# Nanobody design against a Clostridium immunity protein

The target is an immunity protein 40 domain-containing protein from Clostridium.

Target sequence: MSIHCRINLPDNFPKELIDISKSLKNIGVLELAWNKENSIKVIDFLNENNYLILGGDVYKVIDGELNSTCDSWYFSGDKFKSSQELLYESRNRAIEYINKYHKMNGQDYYYSIVFILSK

Starting nanobody, numbered sequentially rather than by an antibody scheme: EVQLVESGGGLVQPGGSLTLSCAASGFTFYYPASAWYRQAPGKKRELVAGINFSGSIFYDDSVKGRFTISRDNAKNSVYLQMNSLRAEDTAVYYCARRESGGGLDPDDVWGQGTLVTVSS

Predicted structure:
């Protein structure tokens, strides 16, 4: 289970989504983040490839740089649900959170995504 | 149901130190992101320090250099080391897992709080 601070993308991850990401290396974090529109594309790609979306972190752009907001979302899951139900719910929770965050706070925010391969 | 339990509060003299702990339980998948808030009497609850999924850390300016947040993922715990304590740090300290930056969120999880009193 991936826990921290590593870029651990699937081998077939679209290069175009990497190219439009922002790196968090400037704040000591080995992860990528995307704006609202592109984060949803990342979530959809991951979910279509059987990754559960466990949650993510929100960053604010200040003077061209990403800064932690300490806002995050979580997918707690339900151990009695099927893998297909968990995949569906984890995607929907992530997209609902990001859309809500964007609507409330505007476009100066980027989202990193935490995921794990579903069995 | 996710539960957060704080511990480590108490009475301490100015200049002293305390370590607060926050233990999380009741979740299917591990979620180490957490934050510490405090609320002094008659004041609004304020964010003190936070650590997110990636390990990125935030501190309020009033505590930078004096407080250190850390976590132990194996124990599902987050800690707040408080050094050089001042009377102004007196408050109830809460551990939280916040989803939203702007409003009431029914999915936010809060502990019951632990009292820190800094007094001569």
């Amino acid at each position: 289970m991936s826990i921290h601070c590593r870029i651990n993308l699937p081998d077939n991850f679209p290069k175009e989504l990497i190219d439009i990401s922002k790196s968090l290396k400037n704040i000591g974090v080995l992860e990528l983040a995307w704006n609202k529109e592109n984060s949803i594309k990342v979530i959809d790609f991951l979910n279509e490839n059987n990754y559960l979306i466990l949650g993510g972190d929100v960053y604010k752009v200040i003077d061209g740089e990403l800064n932690s907001t300490c806002d995050s979302w979580y997918f707690s899951g339900d151990k009695f649900k099927s893998s297909q139900e968990l995949l569906y719910e984890s995607r929907n929770r992530a997209i609902e959170y990001i859309n809500k965050y964007h609507k409330m706070n505007g476009q100066d925010y980027y989202y990193s995504i935490v995921f794990i391969l579903s069995k | 149901e996710v539960q957060l339990v704080e511990s480590g509060g108490g009475l301490v003299q100015p200049g002293g130190s305390l370590t607060l702990s926050c233990a999380a339980s009741g979740f299917t998948f591990y979620y180490p992101a957490s934050a510490w808030y405090r609320q002094a009497p008659g004041k609004k609850r304020e964010l003190v320090a936070g650590i997110n999924f990636s390990g990125s850390i935030f501190y309020d300016d009033s505590v930078k250099g004096r407080f250190t947040i850390s976590r132990d993922n194996a124990k599902n715990s987050v800690y707040l080391q408080m050094n050089s304590l001042r009377a102004e740090d007196t408050a109830v300290y809460y551990c939280a897992r916040r989803e939203s930056g702007g409003g009431l969120d029914p999915d936010d999880v809060w502990g019951q709080g632990t009292l820190v009193t800094v007094s001569s």

All structures and outcomes here are computed predictions, judged at the binding interface rather than measured.

## Round 1

Substituting Y to F at position 31, N to L at 52 and R to A at 98 is predicted to be very damaging. Originally, binder Y31 rests against target Y74, binder N52 hydrogen-bonds to target Y59, and binder R98 skims the surface around target S72. The variant cannot be placed reliably, and no single substitution can be blamed.

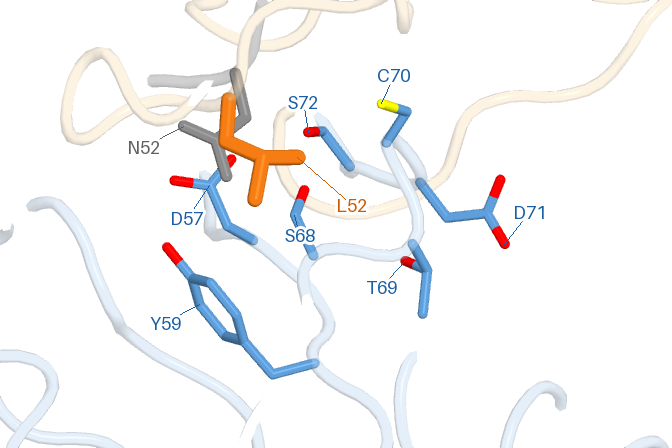
N to L at 52, overlaid on the earlier pose near target D57, Y59 and C70, with the old side chain gray, the new orange and target residues blue. Dashes in these pictures mark polar contacts in a single prediction; the description keeps to bonds found in a majority of the models.

## Round 2

With F to P at position 29, the modelled interface deteriorates sharply. This CDR1 phenylalanine lies against target L52, L54 and F75 through G77. Proline probably covers that partly hydrophobic patch poorly and restricts the loop, though its own contacts are uncertain.

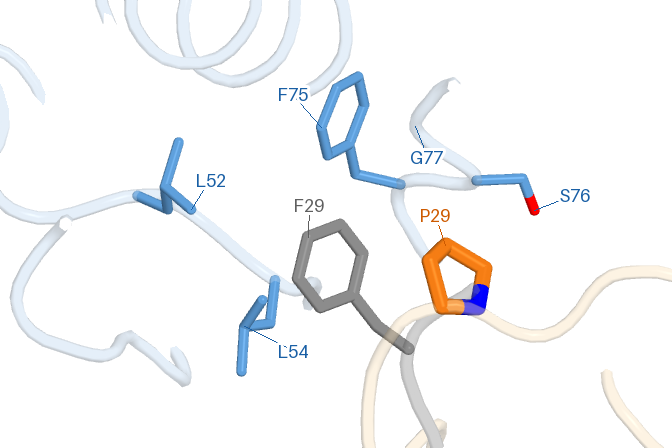
F to P at 29, beside target L52, L54 and F75.

## Round 3

A variant combining Y to G at position 31, A to F at 33 and N to L at 52 is predicted to bind far worse. It removes a ring from beside target Y74, adds bulk near target S72 and takes away a hydrogen-bond partner of target Y59. Any of these could matter, and no dependable pose emerges.

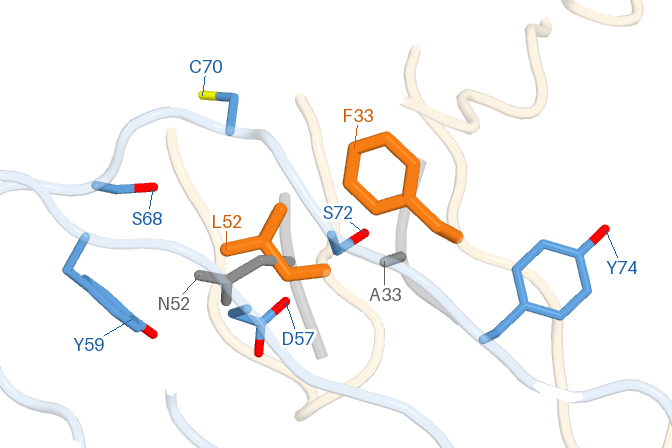
N to L at 52 and A to F at 33, with target D57, Y59, S72 and Y74.

## Round 4

R to E at position 98 is predicted to be strongly damaging. The CDR3 arginine only grazes target C70, D71, S72 and Y74. Repulsion between glutamate and target D71 is plausible, but the variant's placement is too uncertain to confirm it.

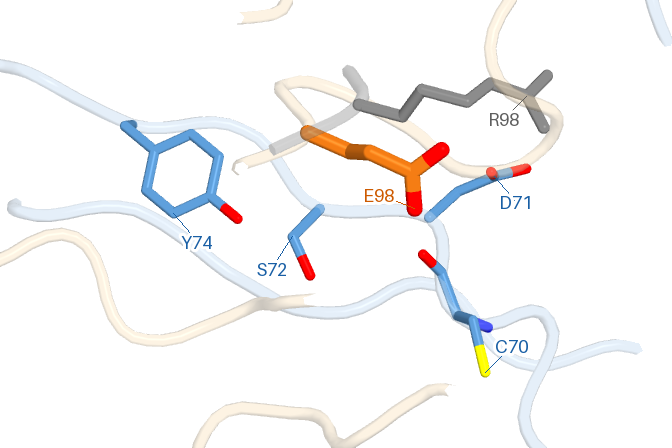
R to E at 98, overlaid on the earlier pose near target C70, D71, S72 and Y74.

## Round 5

G to N at position 101 is predicted to be tolerated, with no clear gain. Asparagine settles against target Y101, which glycine only brushed. Hydrogen bonds appear elsewhere to target D71 and S76, while binder N52 loses its bond to target Y59, so the effects may cancel. The starting nanobody remains the best design so far.

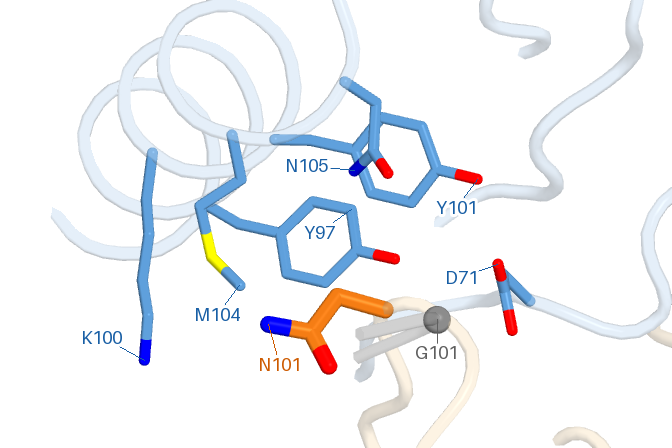
G to N at 101, near target D71 and Y101.

## Round 6

The modelled interface deteriorates with R to Y at position 98. Tyrosine's contacts cannot be assigned with confidence. Arginine's light touch near target D71 may be worth more than it looks, perhaps through its positive charge.

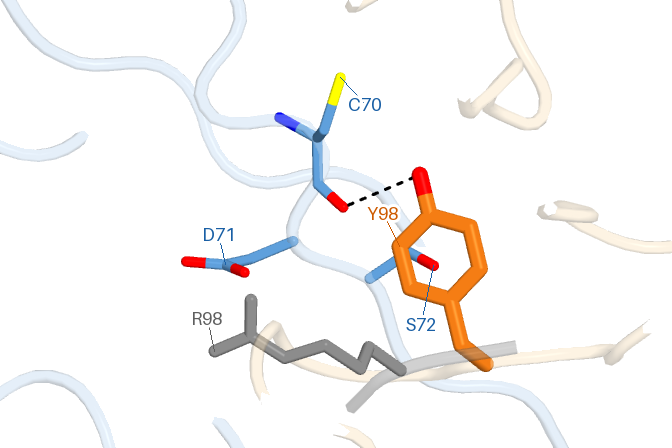
R to Y at 98, beside target C70, D71 and S72.

## Round 7

After E to P at position 99, the nanobody is predicted to bind worse. Glutamate lies against target Y74 and forms a salt bridge with target R93. The variant has no trustworthy pose, but proline cannot supply that charge and may also distort CDR3.

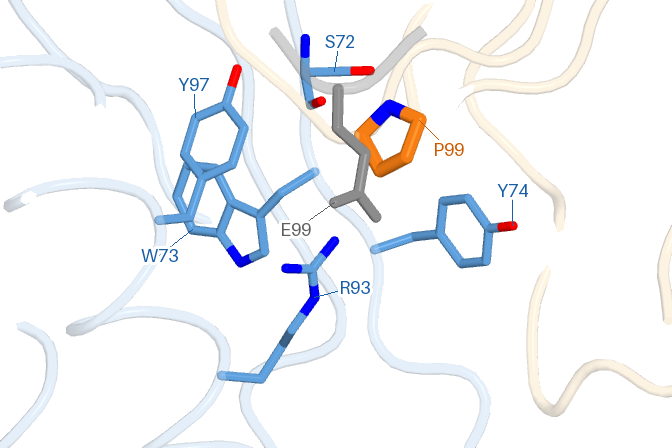
E to P at 99, with target Y74, R93 and Y97.

## Round 8

S to W at position 54 is predicted to be damaging. This CDR2 serine contacts target V29 and hydrogen-bonds to target Y59, with a backbone bond to target D57. Tryptophan lacks the hydroxyl and may be too large here; where it would sit is unresolved.

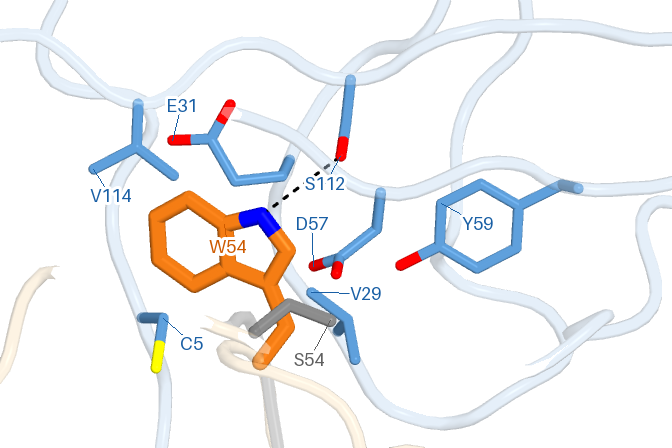
S to W at 54, among target V29, D57 and Y59.

## Round 9

With P to L at position 32, the modelled interface improves, and the substitution is carried forward. Neither residue touches the target steadily, but the pose shifts. Binder Y30 reaches target I116, binder N52 meets target C70, and binder S54 adds a hydrogen bond to target D57. Meanwhile, binder F29 leaves target L52, L54 and F75. The benefit seems indirect, perhaps from freeing the CDR1 backbone.

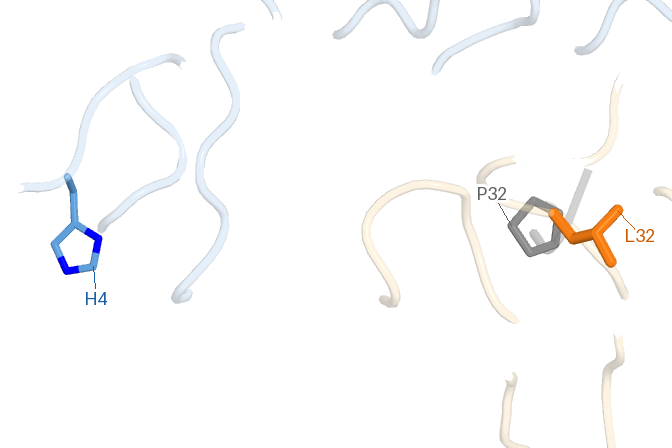
P to L at 32, with target H4.

## Round 10

N to L at position 52 is predicted to be very damaging to the best design so far. Asparagine contacts target D57 and C70, whereas leucine contacts target Y59 and C70 in a shifted pose. CDR1 gains contacts with target S72 and Y74 but loses target I116, and binder F53 and S54 lose packing against target D57 and V29, respectively. The cost may lie in this rearrangement more than in leucine itself.

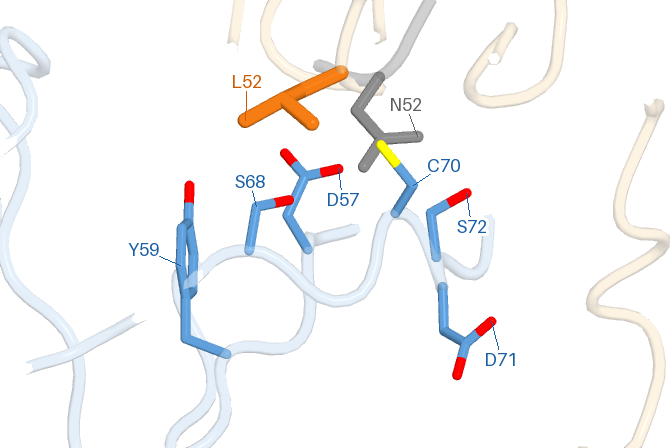
N to L at 52, near target D57, Y59 and C70.

## Round 11

Predicted binding is far worse with R replacing N at position 52. Although asparagine sits beside the acidic target D57, a positive charge here yields no reliable pose. Arginine may simply be too long for the space.

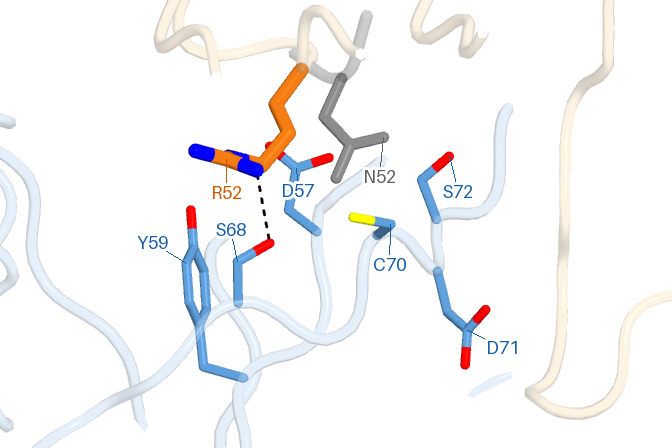
N to R at 52, near target D57, Y59 and C70.

## Round 12

A to P at position 33 is predicted to be advantageous and is kept. Proline sits firmly against target S72, which alanine hardly reached. Binder L32 now meets target Y74 and binder F29 regains target L54, although hydrogen bonds to target Y59 and S72 and a contact with target I116 disappear. The ring may both fill a gap and steady CDR1.

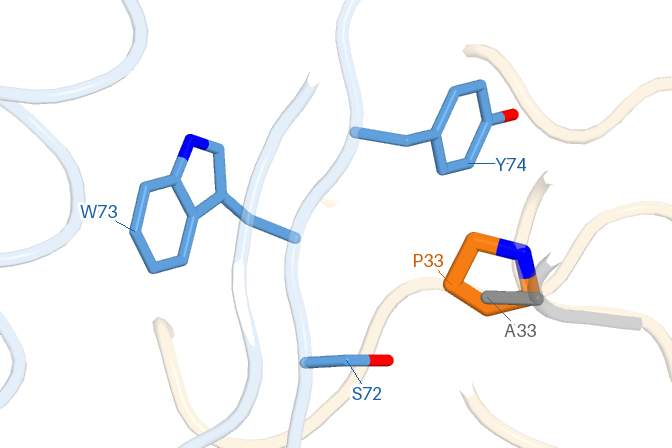
A to P at 33, beside target S72, W73 and Y74.

## Round 13

R to V at position 98 makes the modelled interface deteriorate. Of arginine's faint contacts with target C70, S72 and Y74, valine retains only the last. Binder R97 gains a backbone hydrogen bond to target Y74, but binder L104 parts from target E96. Arginine's reach or charge again appears useful.

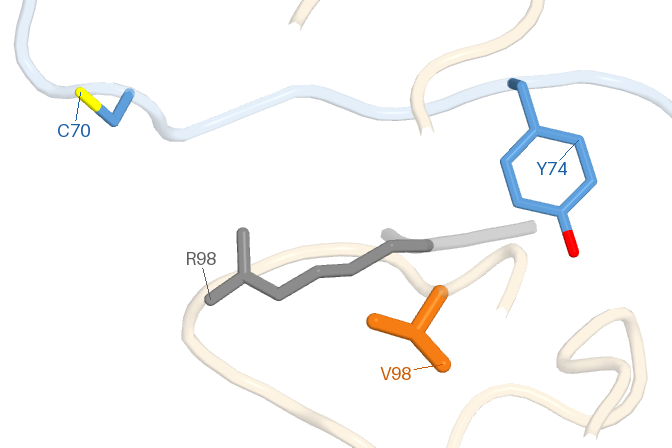
R to V at 98, with target C70 and Y74.

## Round 14

Together, Y to F at position 31, N to L at 52 and D to Y at 108 are predicted to be advantageous, and all are carried forward. Binder F31 keeps tyrosine's contacts with target L54 and V114, a nonpolar patch that may suit a ring without a hydroxyl. Binder L52 keeps target D57 and adds C70, while binder position 108 still only skims target Y74.

No substitution can be credited separately. Leucine at 52 was very damaging in round 10, so its effect probably depends on its neighbours, which now include binder P33.

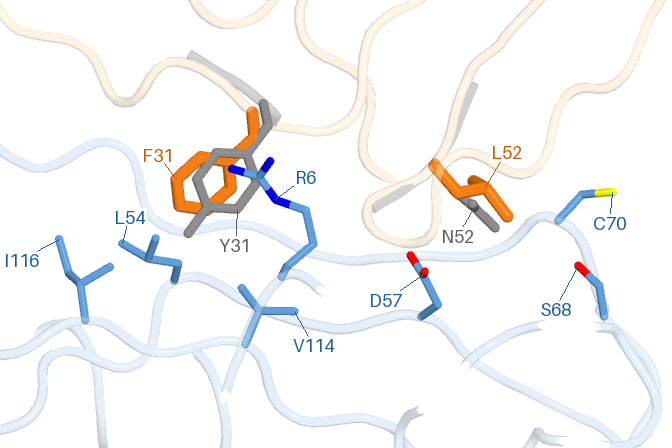
Y to F at 31 and N to L at 52, with target L54, D57, C70 and V114.

## Round 15

With F to Q at position 27, the design is predicted to bind worse. Phenylalanine lies along target G77, D78 and K79, whereas glutamine makes no lasting contact. A broad ring seems to cover this loop better than a flexible polar side chain.

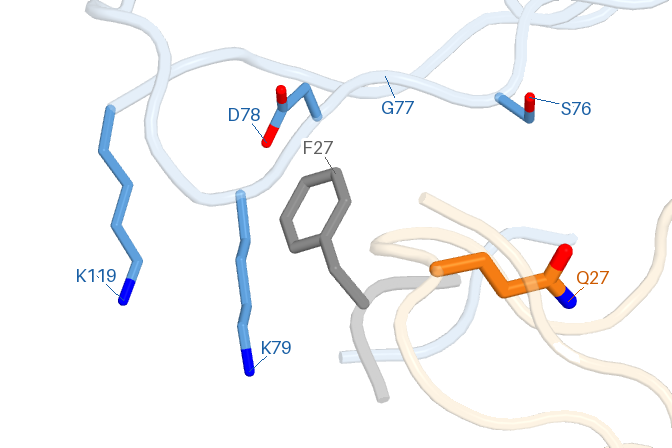
F to Q at 27, beside target G77, D78 and K79.

## Round 16

The modelled interface deteriorates greatly with L to W at position 52, R to P at 98 and S to R at 100. Beforehand, binder L52 contacts target D57 and C70, binder R98 hydrogen-bonds to the backbone of target C70, and binder S100 bonds to target D71, S72 and Y97. Added bulk and a constrained backbone could disrupt this network, but the variant's pose is too doubtful to separate the causes.

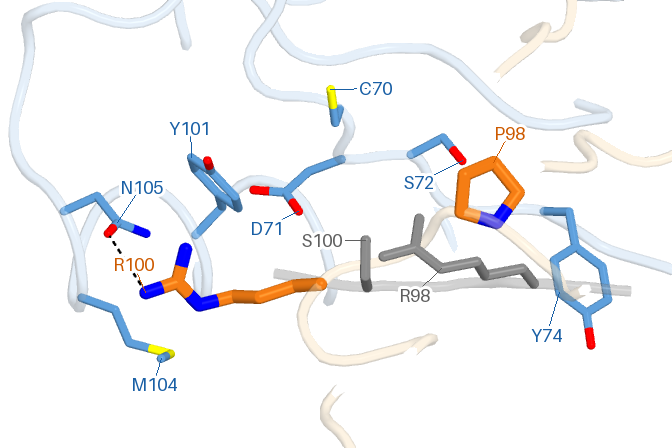
S to R at 100 and R to P at 98, near target C70, D71 and S72.

## Round 17

Combining F to H at position 53, S to M at 54 and G to R at 103 is predicted to be highly damaging. Histidine gains hydrogen bonds to the backbone of target G56 and W73 but loses target L54. Methionine adds contacts with target E31 and V114 but gives up serine's side-chain bond to target D57. Arginine brings a like charge close to target R93, where glycine merely brushed target M104. Any of these costs might outweigh the added contacts.

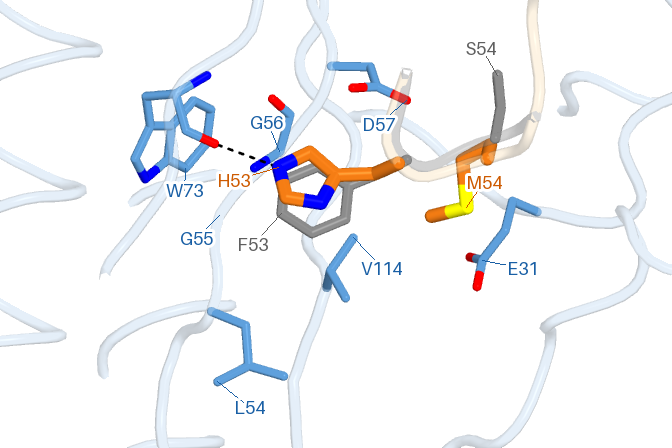
F to H at 53 and S to M at 54, among target E31, L54, G56, D57 and W73.

## Round 18

A design with F to Q at position 27, F to M at 58 and D to F at 107 is predicted to bind far worse. The original residues respectively cover target G77 through K79, contact target C70 and make a backbone hydrogen bond to target Y74. The new contacts are uncertain. Glutamine at 27 was damaging alone, but the shares of the other two are unknown.

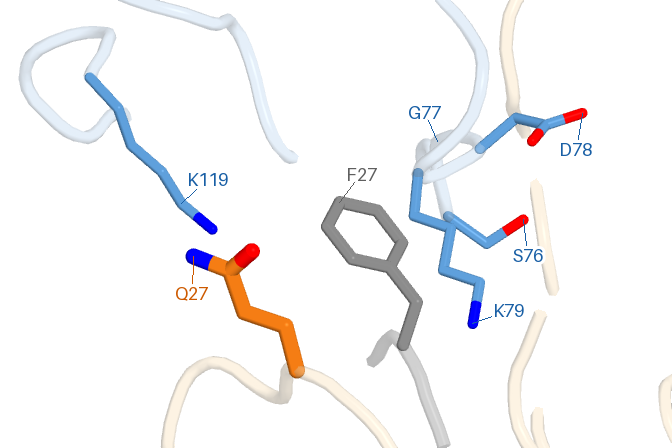
F to Q at 27, overlaid on the earlier pose near target G77, D78 and K79.

## What the predictions favor

The best design overall comes from round 14 and is predicted to bind far better than the start. It carries Y to F at 31, P to L at 32, A to P at 33, N to L at 52 and D to Y at 108.

Final sequence: EVQLVESGGGLVQPGGSLTLSCAASGFTFYFLPSAWYRQAPGKKRELVAGILFSGSIFYDDSVKGRFTISRDNAKNSVYLQMNSLRAEDTAVYYCARRESGGGLDPDYVWGQGTLVTVSS

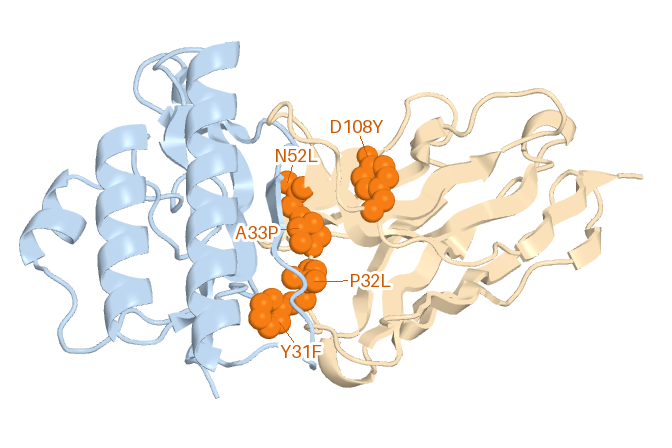
The final complex, with the target pale blue, the binder pale orange and side chains that differ from the start as orange spheres.

The predictions favor aromatic, nonpolar side chains across CDR1 and CDR2. Binder F29, F31 and F53 gather around target L54, and binder F27 covers the loop from target G77 to K79. Leucine at 32 and proline at 33 each help, ending up against target Y74 and S72. Leucine fits at binder position 52 in the final combination, but not in every setting.

The favored polar contacts are a small hydroxyl side chain at binder 54 for target D57, another at 100 for target D71, and glutamate at 99 for target R93. Arginine at binder 98 fares better than every replacement tried, despite its sparse contacts.

The predictions disfavor proline at binder 29 or 99, glutamine at 27, arginine at 52 and tryptophan at 54. Positive charge near target R93 also looks unfavorable, though it appears only alongside other substitutions.